Designing a nanobody against a Dysgonomonas minor capsid protein

Target, the minor capsid protein from Dysgonomonas: MNLNYDIQKIEKALAEAIRIGNVTEKVFLGQRPNLKDTSMTDFTVVSVASQITDLSALGTCMCQIELFAKNLSNGEKNATKLSLLYSRLLTIFPIQNDIYLFDIHPTVIPLGDDNYGYNVIAILIQTHIKTL

Starting nanobody (VHH), numbered sequentially along the chain: QVQLVESGGGLVQAGGSLRLSCGASGTTRPFLAMGWYRQASGKQRELVASITNNGRADYADSVKGRFTISRDNAKNTVYLQMNSLKPEDTAVYYCKAANLRGYSAVEYWGQGTQVTVSS

The structures and binding outcomes described here were all computed, and none rests on a measured affinity.

1. R29F in CDR1 and Y103D in CDR3 together outperformed the starting design in silico. R29 had rested against target N97, whereas F29 spread across Q96, N97 and D98 of that loop. D103 kept the tyrosine's contacts with target helix residues K9, K12 and A13 and added a salt bridge to K12. In CDR2, T52 and the N54 backbone gained hydrogen bonds to target T91, while binder A105 lost contact with target E16. An acid beside lysines and a ring laid along a loop were both plausible gains, though their contributions could not be separated. This mutant became the baseline.

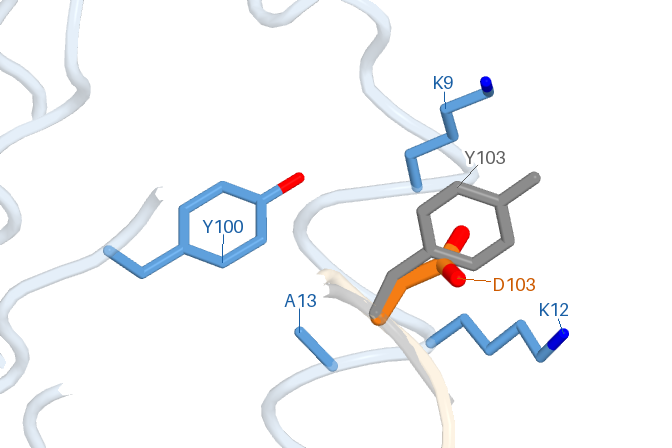
Y103D, with the old side chain in gray, the new one in orange, and target K9, K12, A13 and Y100 in blue. Only one of the repeated predictions is pictured each time, with dashes for its possible hydrogen bonds; the description keeps to bonds found in a majority of the models.

2. With F29L and G102L, the nanobody was predicted to bind worse than the baseline. L29 only grazed target Q96 and N97, giving up the ring's broader coverage. In CDR3, the G102 backbone had hydrogen-bonded to target N97 and D98; L102 reached target I99 but lost the bond to D98. Either mutation could have loosened the hold on this loop, and neither was kept.

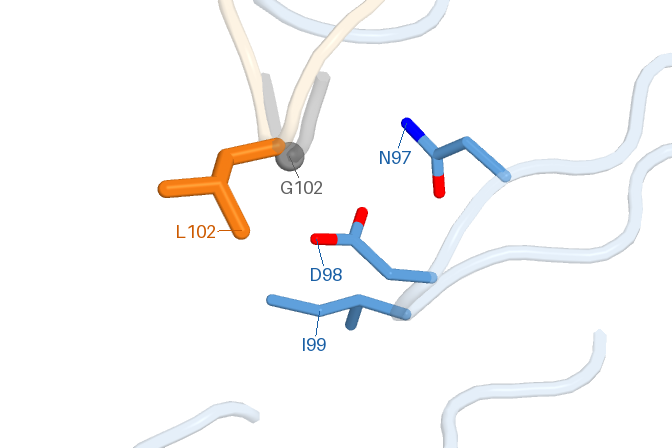
G102L beside target N97, D98 and I99.

3. The mutant carrying R56T and D103L underperformed by a wide margin in silico. In the baseline, R56 of CDR2 hydrogen-bonded to target T91 and the G21 backbone and lay against R88, while binder D103 paired with target K12. The mutant could not be placed reliably on the target, so its contacts were unknown. Threonine lacks arginine's reach and leucine cannot form a salt bridge, so both sites may have suffered. The baseline stood.

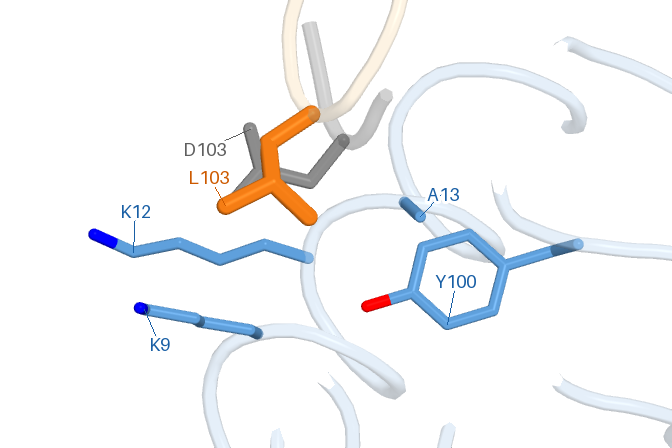
D103L with target K9, K12, A13 and Y100.

4. N53L and D58E, both in CDR2, improved predicted binding. N53 had only brushed target T91 and P94, but L53 settled against the hydrophobic side chain of target I92. D58 had hardly reached target N22, whereas glutamate, longer by one methylene, formed a hydrogen bond with it. Each mutation appeared to turn a marginal position into a useful one, and both entered the baseline.

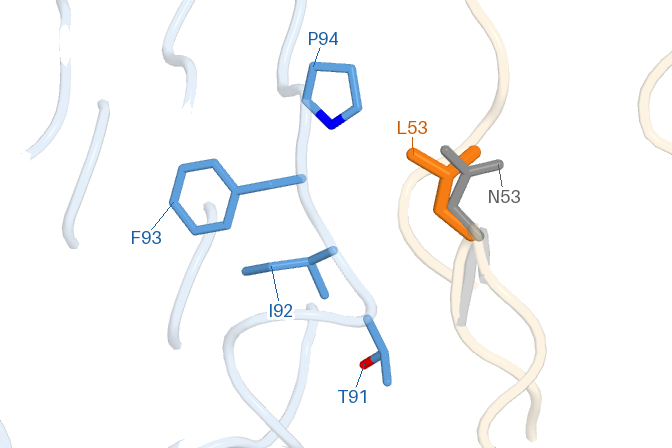
N53L next to target T91, I92, F93 and P94.

5. R56K alone was predicted to bind worse. Lysine still touched target T91, but the hydrogen bonds to T91 and the G21 backbone disappeared, as did the contact with target R88. Binder E58 also lost its bond to target N22. Since the charge was unchanged, the likely explanation was arginine's flat guanidinium group, which can donate hydrogen bonds in several directions. R56 stayed, despite sitting near the like-charged target R88.

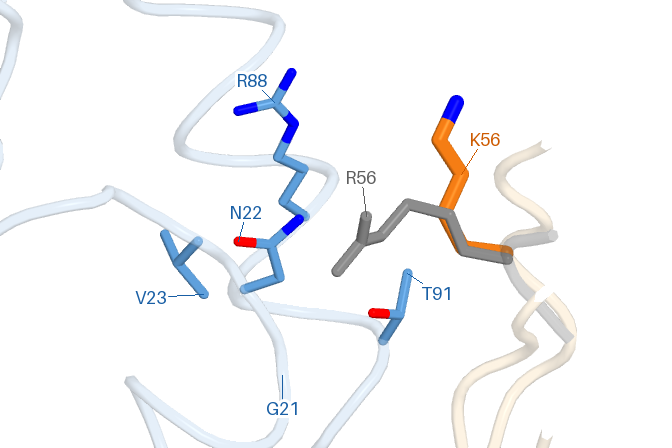
R56K among target G21, N22, V23, R88 and T91.

6. S104N in CDR3 left predicted binding essentially unchanged. Serine had skimmed target K12 and E16, and asparagine made a hydrogen bond to K12. Binder D103 and A105 also picked up contacts with target K9 and E16, respectively. A bond to a flexible lysine may do little more than replace bonds to water, which could explain the lack of benefit. The mutation was not carried forward.

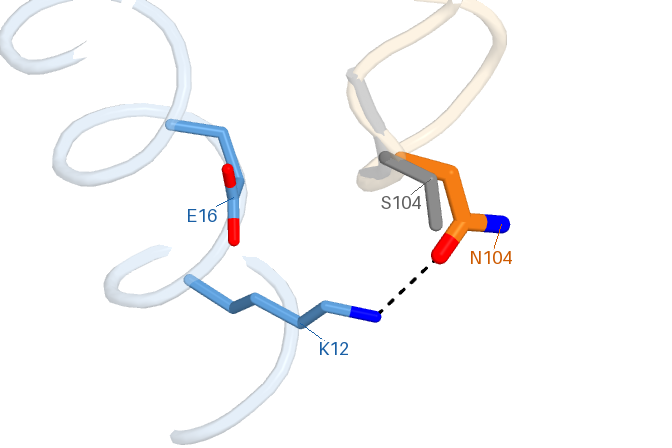
S104N alongside target K12 and E16.

7. T52F performed on a par with the baseline in silico. In CDR2, threonine had hydrogen-bonded to target T91 and nestled against T91 and I92. Phenylalanine gave up those interactions and lay against target G21 and N22 instead. The new surface may have roughly compensated for the old, suggesting that the threonine hydroxyl was replaceable. The baseline kept T52.

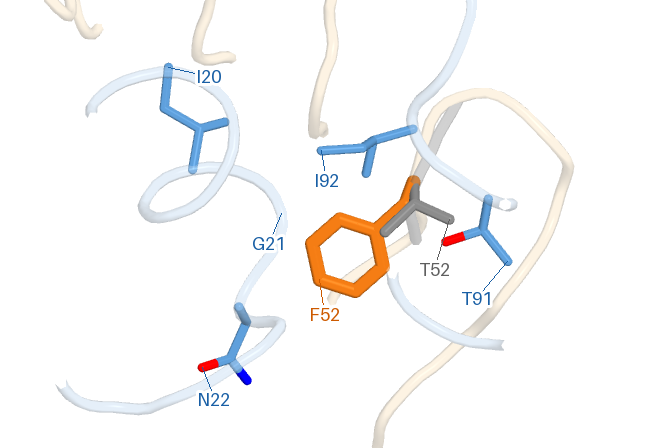
T52F with target I20, G21, N22, T91 and I92.

8. F29R and D103Y, which restored the starting residues at both positions, underperformed in silico. R29 made only glancing contact with target Q96 and N97. Y103 lost the salt bridge to target K12 and lay among K9, I10, A13, I99 and Y100. Binder L100 and G102 gained contacts with target Y100, and L100 also reached E16, but it lost target A13 and its backbone bond to N97. Binder L53 came off target I92. The rearranged contacts apparently did not repay those losses, so F29 and D103 remained.

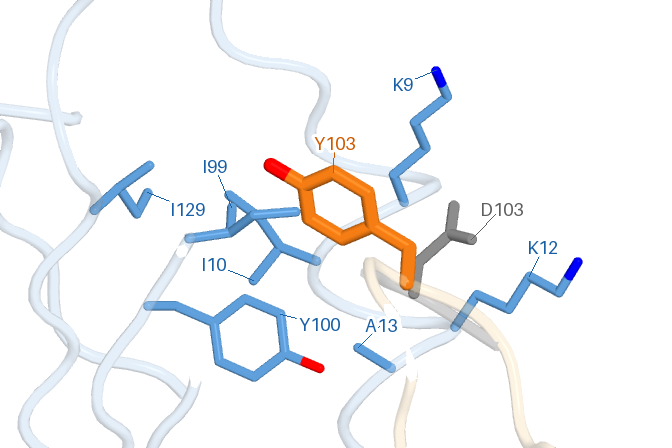
D103Y amid target K9, I10, K12, A13, I99 and Y100.

9. Pairing T52S with N99H gave worse predicted binding. Serine preserved the hydrogen bond to target T91 but, lacking threonine's methyl group, no longer fitted closely against T91 and I92. In CDR3, residue 99 scarcely met target I20 as either asparagine or histidine. Lost packing at 52, with none of the replacement that phenylalanine had offered, was a plausible cause, although an effect of histidine on the loop could not be excluded. Both were dropped.

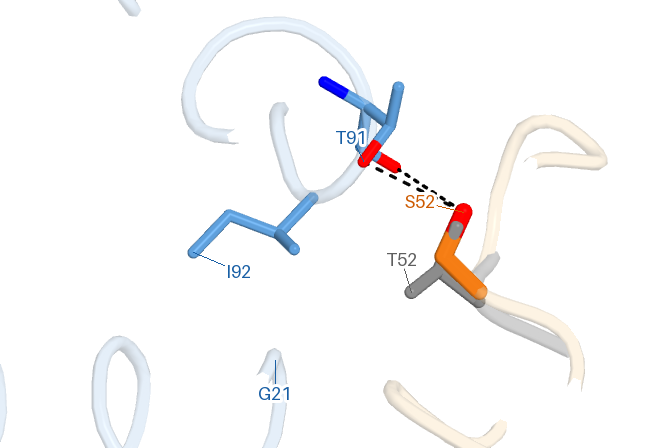
T52S near target G21, T91 and I92.

10. N54I with E58N was predicted to bind far worse. N54 had hydrogen-bonded to the target backbone at T91 and F93, whereas I54 merely leaned on T91, without even the bond between the two backbones. N58 lost the hydrogen bond to target N22, and binder T52 lost its hold on target T91 and I92. CDR3 gained contacts with target K9 and E16, but the pattern suggested a broadly unseated CDR2. The baseline was retained.

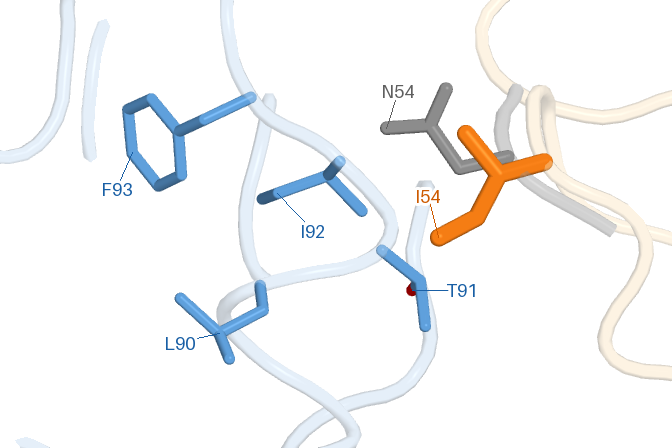
N54I beside target L90, T91, I92 and F93.

11. On its own, E58G underperformed the baseline in silico. Glutamate had hydrogen-bonded to target N22, while glycine made no lasting contact with the target. The cost could have come from that missing bond, from glycine making the backbone more flexible, or from both. E58 was kept.

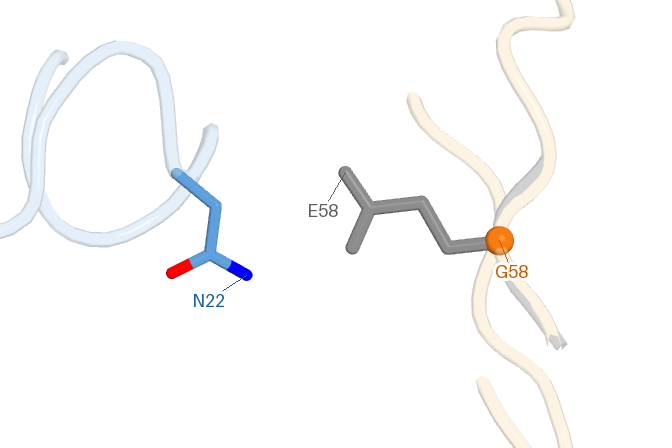
E58G and target N22.

12. Predicted binding fell sharply with D103M and A105H. M103 touched target K9 and A13 but could not maintain the salt bridge to K12. H105 kept alanine's contact with target I20 and added E16. Farther away, binder T52 and L53 both lost target I92, and binder L100 stopped packing against target N97. This again fitted a preference for an acid at 103, though the histidine may have shared the blame. Neither mutation was adopted.

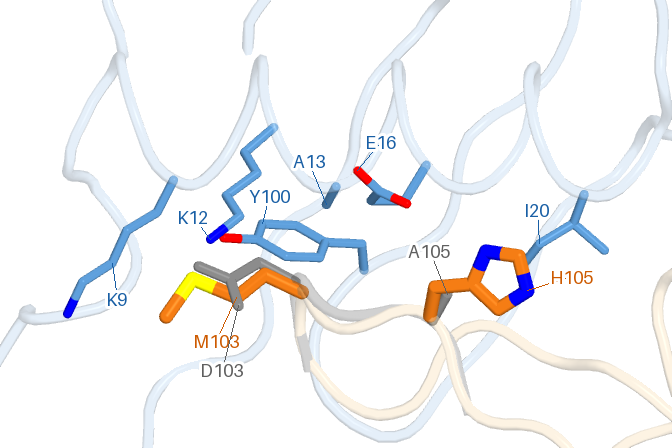
D103M and A105H with target K9, K12, A13, E16, I20 and Y100.

13. F29I plus N54M underperformed heavily in silico. I29 had no stable contact with the target loop that phenylalanine had covered. M54 retained the backbone pairing with target T91, but lost asparagine's additional bonds to the T91 and F93 backbone. Binder L32, T52 and L53 also lost packing against target I95, T91 and I92, respectively. Weakening CDR1 and CDR2 together probably accounted for the size of the drop, and the mutant was discarded.

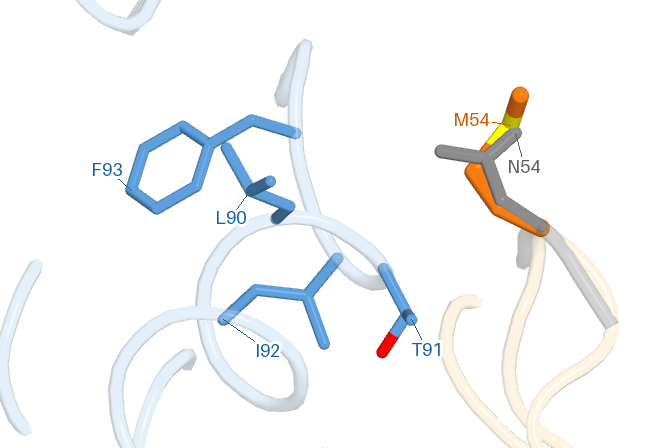
N54M next to target L90, T91, I92 and F93.

14. A33L and A105Y made no appreciable difference to predicted binding. In CDR1, residue 33 stayed at the fringe of target I20, with leucine also brushing N22. Y105 rested on target I20 as alanine had, so both sites seemed to have room for larger side chains. Binder L100 traded packing on target N97 for E16. Binder E58 lost its bond to target N22, a hint that this bond was not indispensable. The baseline kept both alanines.

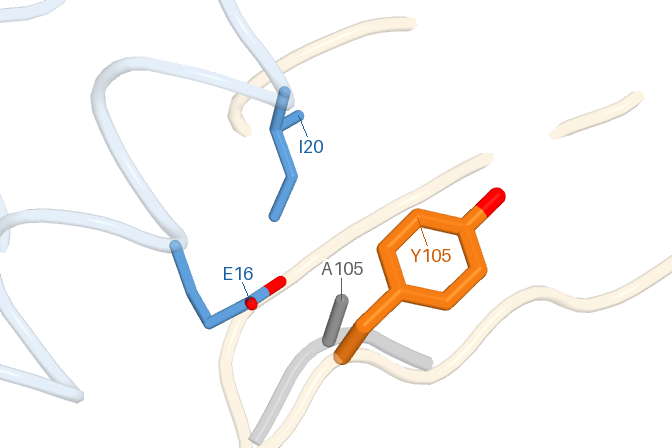
A105Y beside target E16 and I20.

15. The N54G and R101K mutant roughly matched the baseline in silico. G54 preserved the backbone pairing with target T91 despite having no side chain, and binder L53 shifted from target I92 to P94. In CDR3, residue 101 barely reached target N97 and D98 before or after. This suggested that asparagine's side-chain bonds were dispensable, and that any harm from isoleucine or methionine at 54 had more to do with hydrophobic bulk against the target backbone. Neither mutation was taken forward.

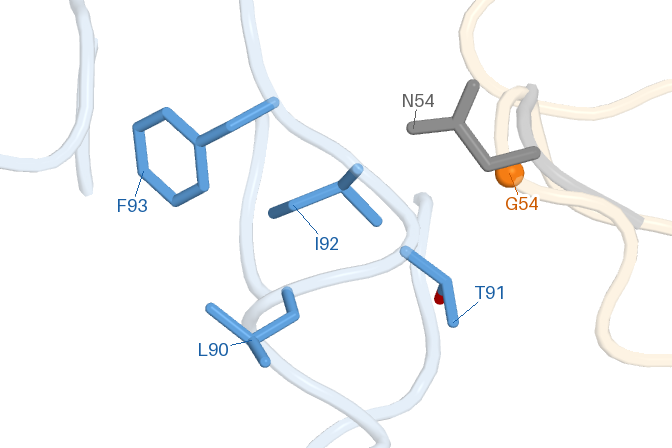
N54G with target L90, T91, I92 and F93.

16. L32F combined with A105K was predicted to bind much worse. L32 of CDR1 had occupied a hydrophobic patch formed by target A17, I20 and I95, and binder A105 had also touched I20. No dependable binding pose emerged for the mutant, so there were no new contacts to explain the result. The ring may have been too large for the patch, or lysine poorly suited beside I20. The baseline did not change.

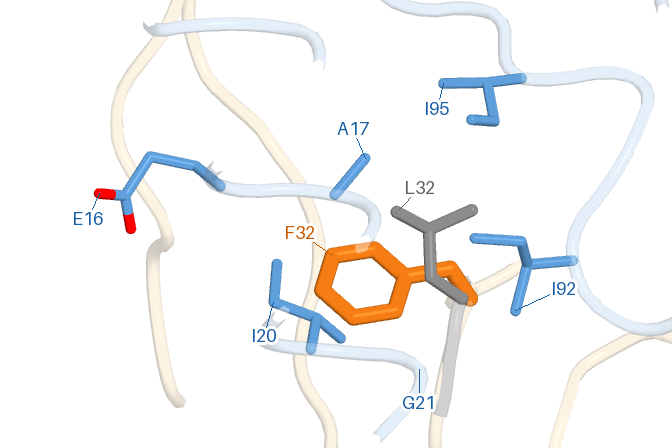
L32F, laid onto the earlier design's pose, with target E16, A17, I20, G21, I92 and I95.

17. L32I alone outperformed the baseline in silico. Isoleucine kept leucine's contacts with target A17, I20 and I95 and also reached I92. Binder T52 gained a hydrogen bond to the backbone of target T91, and binder L53 extended onto target F93 and P94. Because leucine and isoleucine are isomers, the gain probably came from shape: branching nearer the backbone seemed to fit the patch better and let CDR2 settle. The mutation was kept.

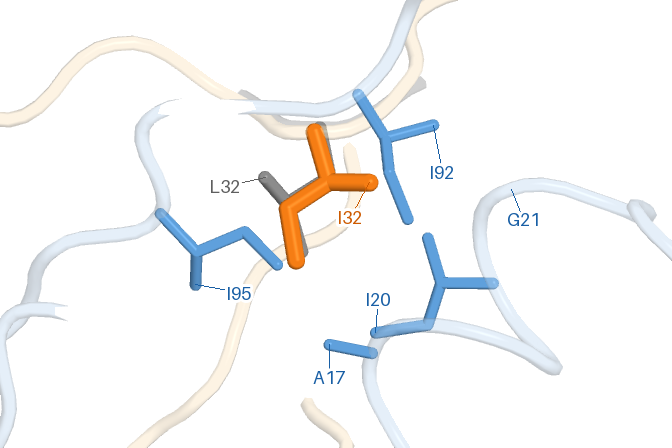
L32I among target A17, I20, G21, I92 and I95.

The best design overall carried R29F, L32I, N53L, D58E and Y103D. It was predicted to bind far better than the starting nanobody, and its interface was modelled with confidence.

Final sequence: QVQLVESGGGLVQAGGSLRLSCGASGTTFPFIAMGWYRQASGKQRELVASITLNGRAEYADSVKGRFTISRDNAKNTVYLQMNSLKPEDTAVYYCKAANLRGDSAVEYWGQGTQVTVSS

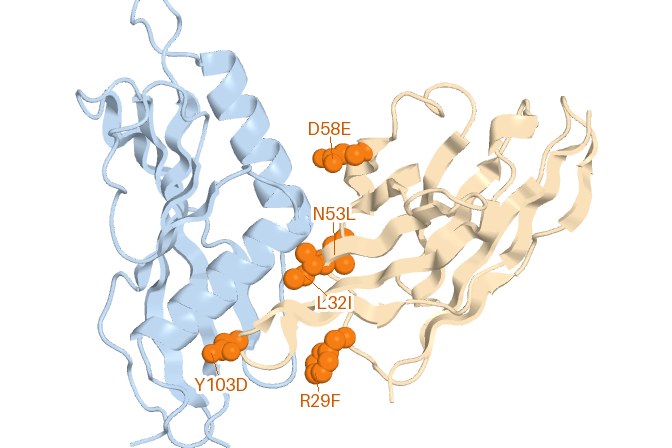
The whole final complex, with the target in pale blue, the binder in pale orange and the side chains that differ from the start as orange spheres.

In CDR1, the predictions favored a compact aliphatic residue at 32, with isoleucine the best tried, against target A17, I20, I92 and I95. They also favored designs with phenylalanine at 29 across target Q96 to D98, although that position was never varied alone.

In CDR2, the favored arrangement paired the binder backbone with target T91 and placed L53 over target I92, F93 and P94. Single mutations supported arginine at 56, bonding to target G21 and T91, and glutamate at 58, near target N22. Position 54 accepted asparagine or glycine, and position 52 accepted threonine or phenylalanine, each of which provided packing.

In CDR3, the predictions favored aspartate at 103 opposite target K12, backbone hydrogen bonds from L100 and G102 to the target loop at N97 and D98, and contact with target I20, for which alanines at 98 and 105 sufficed.

The clearest things to avoid were lysine at 56 and glycine at 58. Uncharged residues at 103, bulky hydrophobic residues at 54, aliphatic residues or arginine at 29, leucine at 102 and phenylalanine at 32 also went with worse predicted binding, but each was judged alongside a second mutation, so those warnings were less certain.